Q: What is the target, and where does the binder sit on it?

A: It is the calponin-homology domain of mouse gamma-parvin. The site spans helices and loops, with acidic side chains beside hydrophobic ones. Every structure described here, and every gain, loss or tie, is a computational estimate rather than a measurement.

Q: The target sequence is: EELQKVLMEWINTTLLPEHIVVRSLEEDMFDGLILHHLFQKLASLKLEVEEISLTSASQRHKLGVILEAVNQNLQVEEKQAKWSVETIFNKDLLATLHLLVALAKRFQ

The starting binder, a nanobody, is: QLQLVESGGGLVQAGGSLRLSCTASGSTGQMGWFRQGPGKEREFVAYIRAGNGNTYYADSVKGRFTISRDNAKNTLYLQMNSLKSEDTAVYYCAAQDQYDLDKAVWGKGTRVTVSS

Here is the predicted structure of the unmutated complex.
């Protein structure tokens, strides 16, 4: 509970210039929209993915591209990561928290 | 077969307002507004998440446009304020099909012209 509040405040502060507000970590992270903007801001890079994906297939694809870039930045192998496209897409809170903690530790 | 019909477009002077509507023939998943200006590619405008109703906007329209949804009427709205000439475009409603989550459906569009 406290961890979720801290992470939410961090994300909302980081994305304040984007006028993006996160109200639920797993409900807002699942389709790649928030993670797309968050990682681009943190890592100061641009990913070649569509900004909005309306279908489940395109959302999973977008997550795949984003998580590949995230894992490379964190130097985490896919087999060792505590998150995946499927766990994030299925709104697994624990997987979502592991991902966000890893990003917060890397970028603070 | 889900169908989307946009309405509310027209000619408006810069600084003016318009409200677009998009009526769906049935239940939808996620919905959004897109637009295509003369000689440009279609671009994202606004999006509303199906579950929690969170909204997201393109940088070019933040603070000026508001997306909203009336589930009882299966209608999506776009309130456009402080219109600028660069907002001139055909505006399209798009929705995720509720029964085939890998399918997106598009409306035919409604034209908005902002004169200076």
């Amino acid at each position: 509970e406290e961890l979720q509040k801290v992470l939410m405040e961090w994300i909302n502060t980081t994305l304040l210039p984007e006028h993006i507000v996160v109200r639920s970590l797993e409900e807002d992270m699942f389709d790649g929209l928030i993670l797309h903007h968050l990682f681009q801001k943190l890592a100061s890079l641009k990913l070649e993915v569509e900004e909005i994906s309306l279908t489940s297939a395109s959302q999973r694809h977008k997550l795949g591209v984003i998580l590949e870039a995230v894992n490379q930045n964190l130097q985490v192998e896919e087999k060792q990561a505590k998150w995946s496209v499927e766990t994030i897409f299925n709104k697994d809170l624990l997987a979502t928290l592991h991902l966000l903690v890893a990003l917060a530790k890397r970028f603070q | 077969q889900l169908q989307l019909v946009e309405s509310g477009g027209g000619l408006v002077q810069a600084g003016g307002s318009l409200r677009l509507s998009c009526t769906a023939s049935g239940s939808t998943g996620q919905m959004g507004w897109f637009r295509q200006g003369p000689g440009k590619e279609r671009e994202f405008v606004a999006y509303i998440r199906a579950g929690n109703g969170n909204t997201y906007y393109a940088d070019s329209v933040k603070g000026r446009f508001t997306i909203s949804r009336d589930n009882a009427k299966n209608t999506l709205y776009l309130q456009m304020n402080s219109l600028k000439s660069e907002d001139t475009a055909v505006y399209y409603c798009a929705a995720q099909d509720q029964y085939d989550l890998d399918k997106a459906v598009w409306g035919k569009g409604t034209r908005v012209t902002v004169s200076s």

Numbering runs sequentially along each chain, with no antibody scheme. How do the two meet?

A: Binder Phe34, Phe44, Tyr47 and Tyr56 cover a patch that includes target Ile20, Leu33, Ile52 and Leu54. Binder Arg49, Asn52 and Asn54 gather around target Asp28, while binder Leu101 and Asp102 hydrogen-bond to the target backbone at Ser56 and Ala57.

Q: Does N54T reduce binding to the target?

A: No, it increases predicted binding, and this variant becomes the parent. Binder Asn54 hydrogen-bonds to target Arg23 and Asp28, whereas threonine keeps only the Asp28 bond. Binder Gln96 also loses a bond to the target backbone, so the contacts alone do not explain the gain.

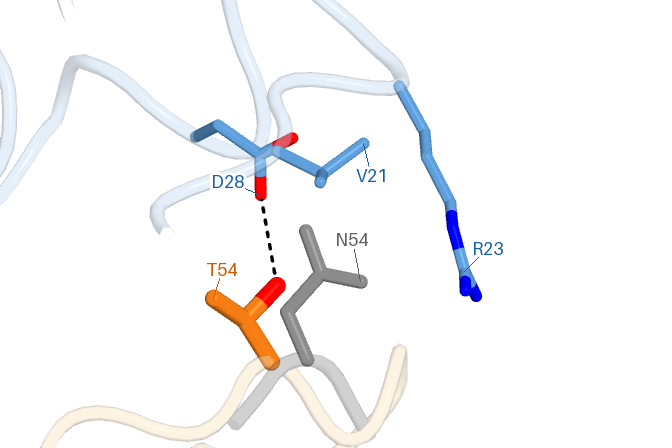
N54T is shown with the old side chain gray, the new one orange, and target Val21, Arg23 and Asp28 blue. Dashes in these pictures mark polar contacts in a single prediction; the text goes by what most predictions agree on, which may be fewer bonds.

Q: Is the L101H variant better, worse or a tie?

A: A predicted tie, so the parent stays. Both leucine and histidine bond to target Ser56 backbone to backbone, which probably leaves the side chain free to vary.

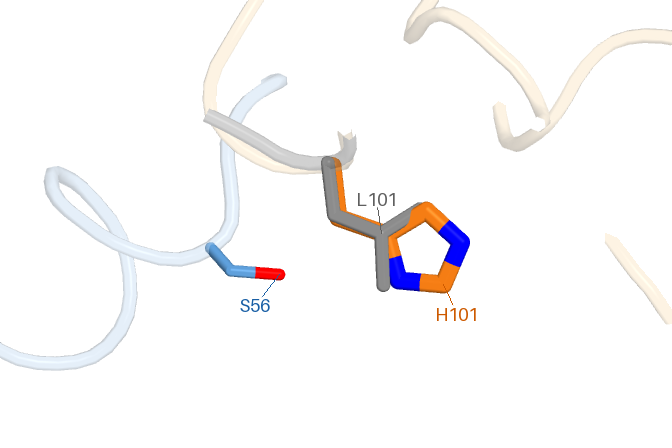
L101H is shown beside target Ser56.

Q: Is binding gained or reduced with G51S+L101T+K103A?

A: Neither; computed binding is about unchanged, and the parent stays. Binder Ser51 adds a hydrogen bond to target Glu27, and binder Thr101 adds one to target Ser56. Binder position 103 only grazes target Thr55 either way. Meanwhile binder Arg49 loses some contact with target Asp28, so gains and losses may cancel.

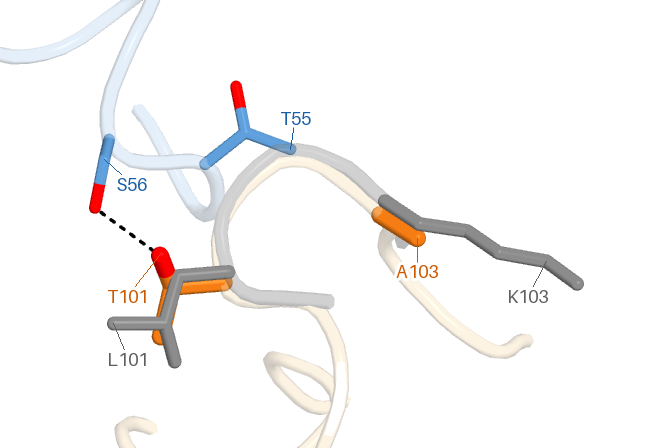
L101T+K103A is shown with target Thr55 and Ser56.

Q: Does Y56W weaken the interaction?

A: No, the modelled interaction is essentially unaffected, and the parent keeps tyrosine. Tryptophan preserves the packing against target Ile20, Leu33, His37 and Ile52 and the hydrogen bond to Glu51, though not the one to His37. Either aromatic ring appears to suit this largely hydrophobic patch.

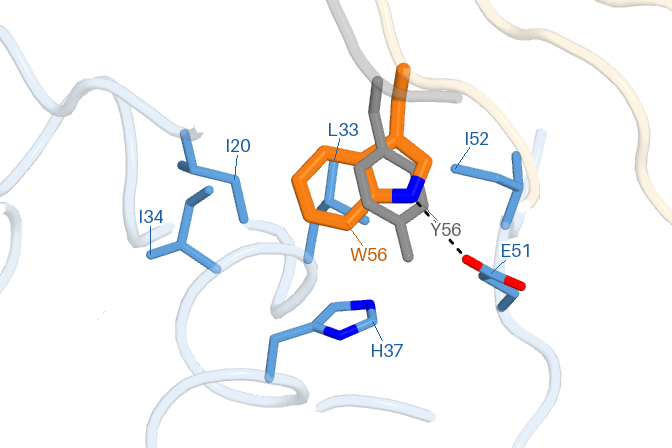
Y56W is shown among target Ile20, Leu33, His37, Glu51 and Ile52.

Q: What should Q30D do to complex formation?

A: It is predicted to leave it about the same, and is not adopted. Binder Gln30 hydrogen-bonds to the backbone of target Leu54. Aspartate gives that up and puts a negative charge near target Asp31. Both look costly, so the contacts do not account for the tie.

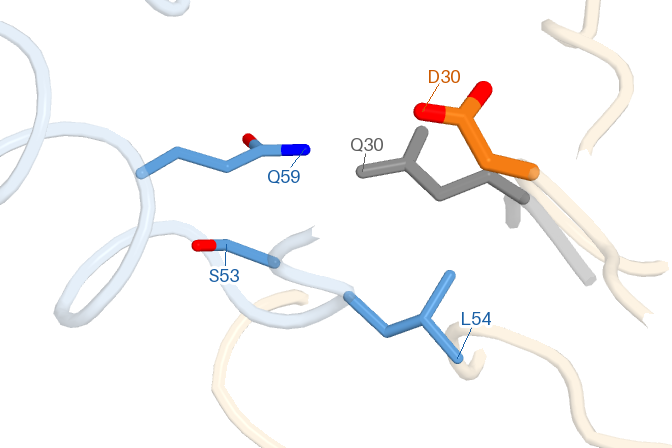
Q30D is shown near target Ser53, Leu54 and Gln59.

Q: What is the net effect of giving the parent Q96R?

A: A net loss in predicted binding. The parent's Gln96 only brushes target Leu54, Thr55 and Ser56, while arginine rests against Leu54 and Thr55. Placing a charge against leucine, with no salt bridge to compensate, may outweigh the added contact.

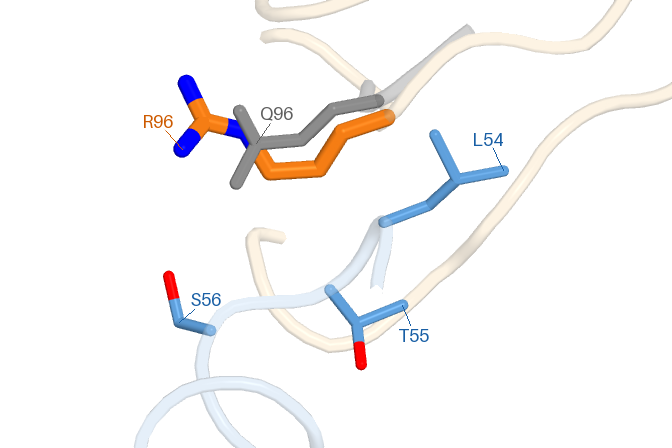
Q96R is shown with target Leu54, Thr55 and Ser56.

Q: Does Q30D+N52S+L101K reduce binding?

A: No, predicted binding increases, and this becomes the parent. Binder Ser52 keeps asparagine's hydrogen bond to target Asp28, and binder Lys101 keeps the backbone bond to target Ser56. Binder Asp30 again sits near target Asp31 and drops the bond to the Leu54 backbone, which binder Gln96 now picks up. Q30D alone is a tie, but the gain cannot be assigned to any one substitution.

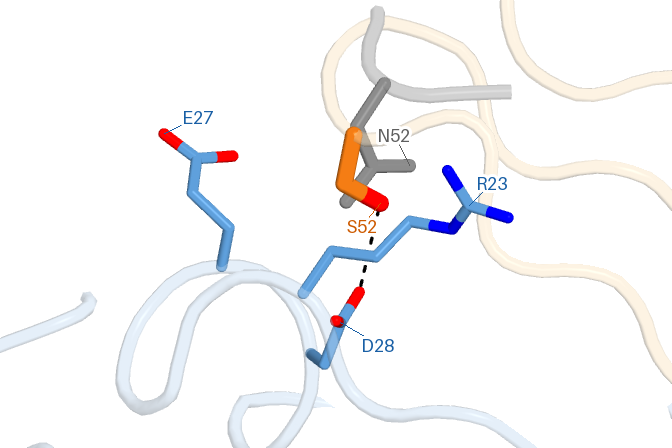
N52S is shown with target Arg23, Glu27 and Asp28.

Q: How would you tag Q96M: better, worse or tie?

A: A tie in the predictions, so glutamine stays. Methionine loses the hydrogen bond to the backbone of target Leu54 but lies against both Leu54 and Thr55. Uncharged packing may make up for the missing bond.

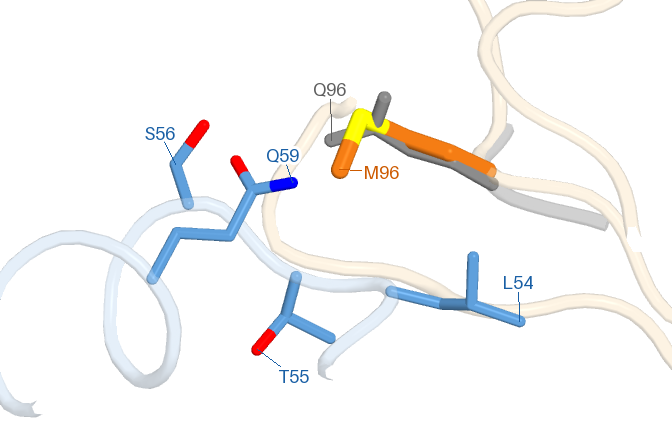
Q96M is shown with target Leu54, Thr55, Ser56 and Gln59.

Q: Is binding gained or reduced with T54Y?

A: Reduced, by prediction. Threonine packs against target Asp28 and hydrogen-bonds to it, whereas tyrosine lies against target Ile20, Leu33 and Ile34. Binder Ser52 loses its Asp28 bond too, suggesting that the new hydrophobic contact cannot replace this polar cluster.

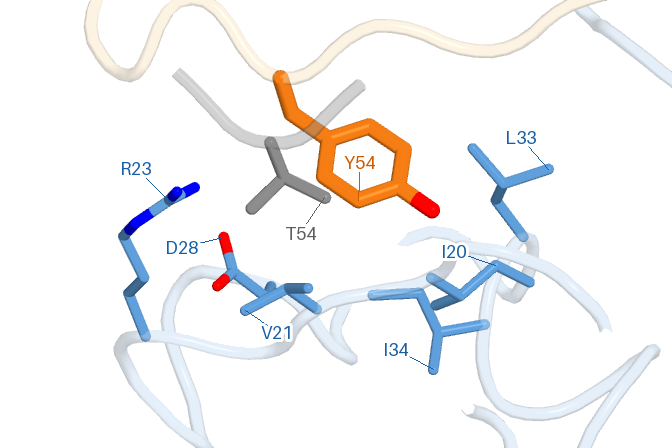
T54Y is shown among target Ile20, Asp28, Leu33 and Ile34.

Q: Does D102F weaken the interaction?

A: Yes, it is expected to weaken it. Binder Asp102 hydrogen-bonds to the backbone of target Ser56 and Ala57, while phenylalanine merely leans on Ala57. A carboxylate can accept bonds from backbone amides and a phenyl ring is a poor substitute, which plausibly explains the loss.

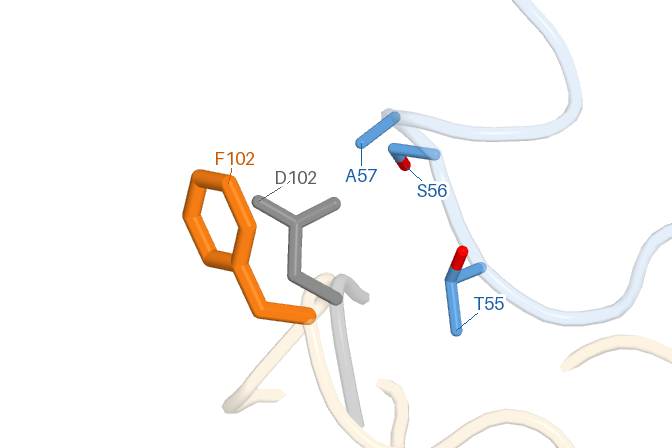
D102F is shown with target Thr55, Ser56 and Ala57.

Q: What is the prediction for complex formation with D30Y+S52R+G53F?

A: It is predicted to be strongly disfavoured. Binder Tyr30 replaces the charge repulsion at target Asp31 with a hydrogen bond, and binder Arg52 forms a salt bridge to target Asp28. However, binder Phe53 finds no steady partner, and binder Thr54 loses its Asp28 bond. Bulky residues may distort this loop, though no single substitution can be blamed.

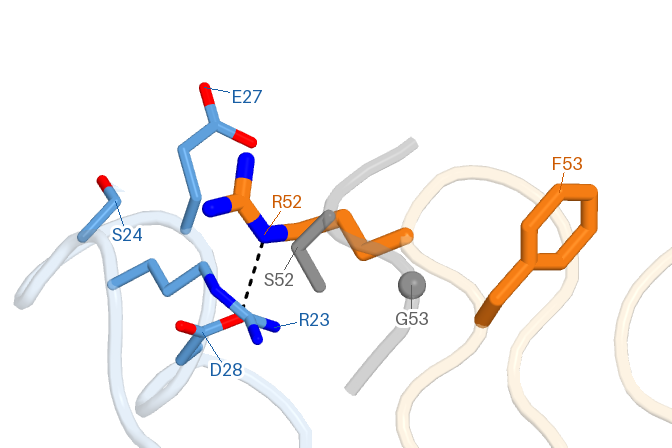
S52R+G53F is shown with target Arg23, Ser24, Glu27 and Asp28.

Q: What is the net effect of T54Q?

A: A net loss in computed binding. Glutamine bonds to the backbone of target Val21 instead of to Asp28. The bonds from binder Ser52 to target Asp28 and binder Tyr56 to target Glu51 also go. Being polar seems insufficient here without threonine's compact shape.

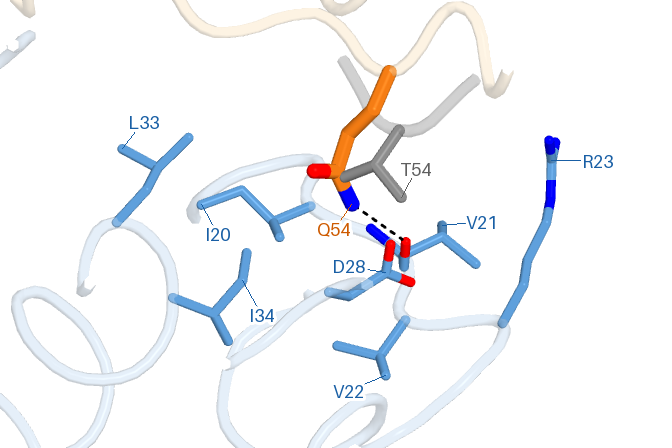
T54Q is shown with target Val21, Arg23 and Asp28.

Q: Does Y47L reduce binding?

A: No, predicted binding holds, though the parent keeps tyrosine. Binder Tyr47 sits against target Leu33, Ile52 and Leu54, while leucine hardly reaches that patch. The ring's packing therefore looks dispensable in this parent.

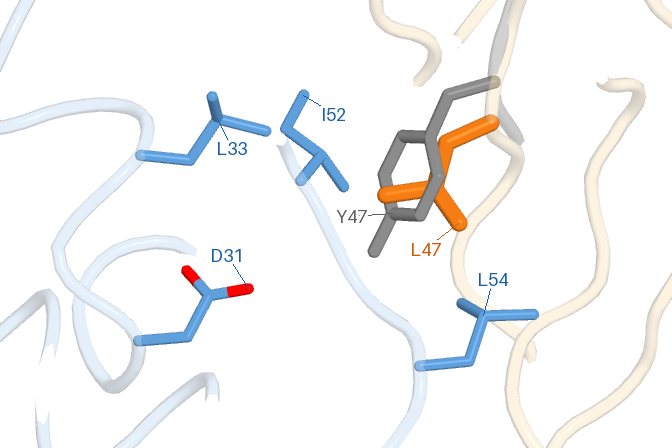
Y47L is shown with target Asp31, Leu33, Ile52 and Leu54.

Q: Better, worse or tie for A94S?

A: Worse, as modelled. Alanine and serine both only skim target Leu54, but binder Phe34 loses its packing against that leucine, and binder Tyr47 against target Ile52. A hydroxyl may unsettle the hydrophobic surroundings, although Y47L sheds similar contacts without penalty, so the cause is unclear.

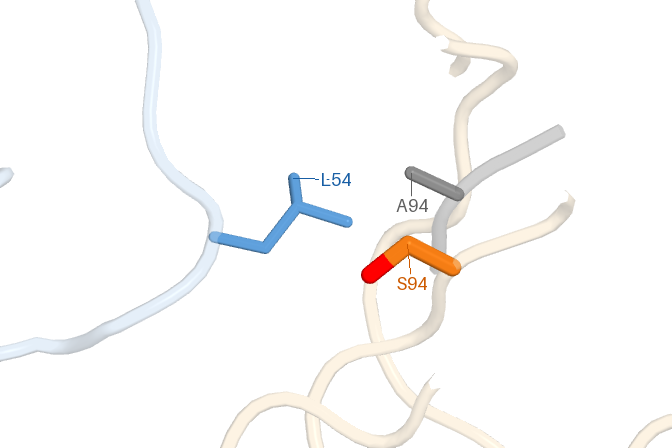
A94S is shown beside target Leu54.

Q: Is binding gained or reduced with T54N?

A: Greatly reduced, by prediction. In this parent, the restored asparagine bonds to target Arg23 and the Val21 backbone and leaves Asp28. That aspartate also loses its salt bridge with binder Arg49 and its hydrogen bond with binder Ser52. Threonine appears to help organize the whole cluster.

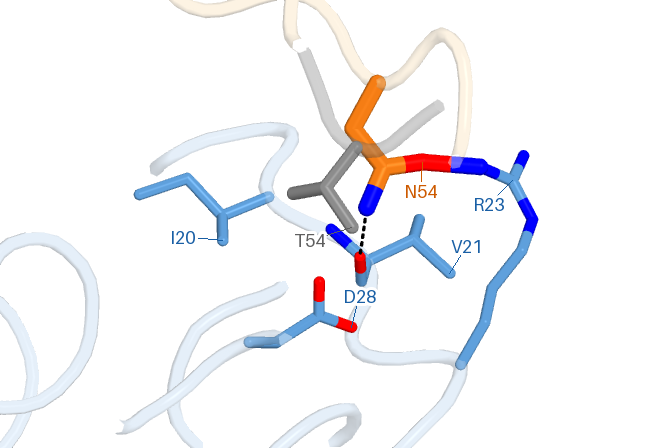
T54N is shown with target Ile20, Val21, Arg23 and Asp28.

Q: Does D30Y+M31L+K103H weaken the interaction?

A: Yes, the modelled interaction weakens. Binder Tyr30 removes the repulsion and meets target Phe30, binder Leu31 loses methionine's faint touch on target Leu54, and binder His103 stays at the margin. Binder Tyr47 and Gln96 let go of target Leu54 as binder Ala104 and Trp106 take it up. That rearrangement may be the cost, but its source is not isolated.

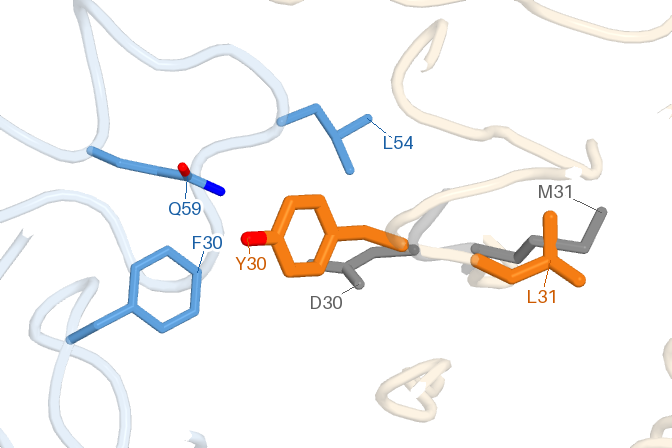
D30Y+M31L is shown with target Phe30, Leu54 and Gln59.

Q: How should S52D+T54K+D102L affect complex formation?

A: It is predicted to be heavily disfavoured. No reliable arrangement of the complex emerges, so the new contacts are unknown. The replaced residues bond to target Asp28 and the Ser56 and Ala57 backbone in the parent, so two anchors may be disturbed at once.

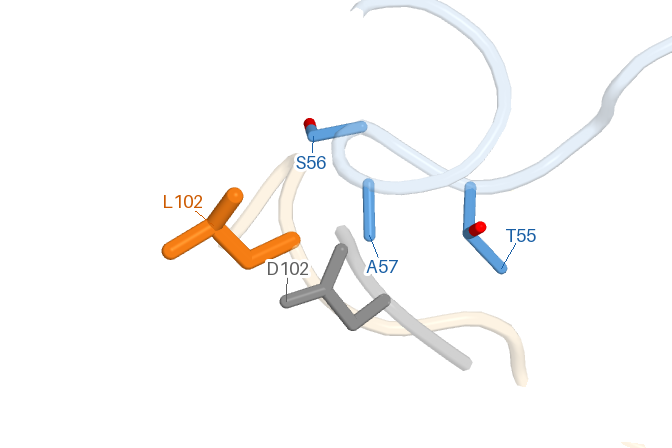
D102L is shown with target Thr55, Ser56 and Ala57.

Q: What is the net effect of R49Y?

A: A net gain in predicted binding, making this the parent. Binder Arg49 forms salt bridges with target Asp28 and Asp31. Tyrosine gives these up but packs against target Asp28, Phe30, Asp31 and Ile34, and hydrogen-bonds to Asp31. Binder Tyr47 also gains a bond to target Gln59. A ring with a polar tip seems to suit this mixed acidic and hydrophobic surface.

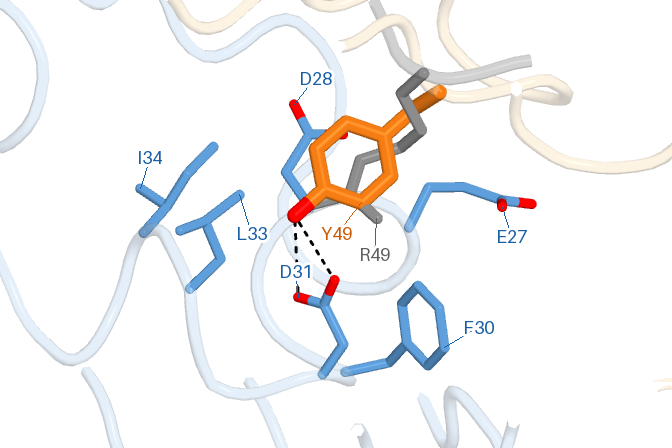
R49Y is shown among target Asp28, Phe30, Asp31 and Ile34.

Q: Which design is best overall?

A: The one carrying Q30D+R49Y+N52S+N54T+L101K. It is predicted to bind far better than the start, with a confidently modelled interface.

Its sequence is: QLQLVESGGGLVQAGGSLRLSCTASGSTGDMGWFRQGPGKEREFVAYIYAGSGTTYYADSVKGRFTISRDNAKNTLYLQMNSLKSEDTAVYYCAAQDQYDKDKAVWGKGTRVTVSS

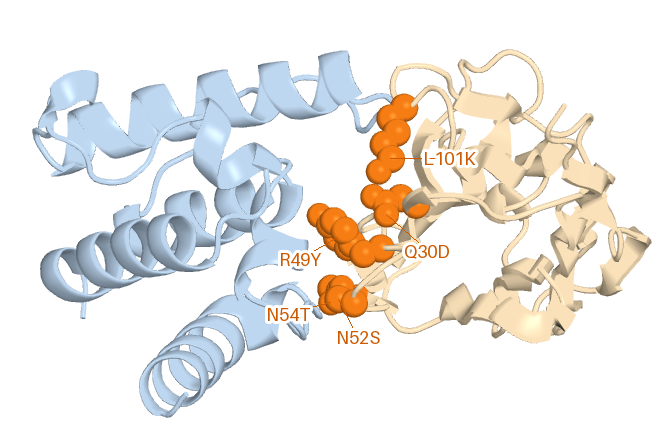
The whole final complex is shown with the target pale blue, the binder pale orange and the side chains that differ from the start as orange spheres.

Q: What does this target want from a binder?

A: The predictions favor small hydroxyl side chains around target Asp28, most clearly binder Thr54, with Ser52 alongside. They prefer tyrosine to arginine at binder position 49, despite the nearby acids. Binder position 56 covers the hydrophobic patch with either tyrosine or tryptophan, position 96 takes uncharged glutamine or methionine against target Leu54, and binder Asp102 holds the target backbone at Ala57. Binder position 101 bonds through its own backbone and tolerates several side chains.

In the binder, they disfavor tyrosine, glutamine or asparagine at 54, arginine at 96, phenylalanine at 102 and serine at 94. Combinations that put large or charged residues into positions 52 to 54 are also predicted to fare badly.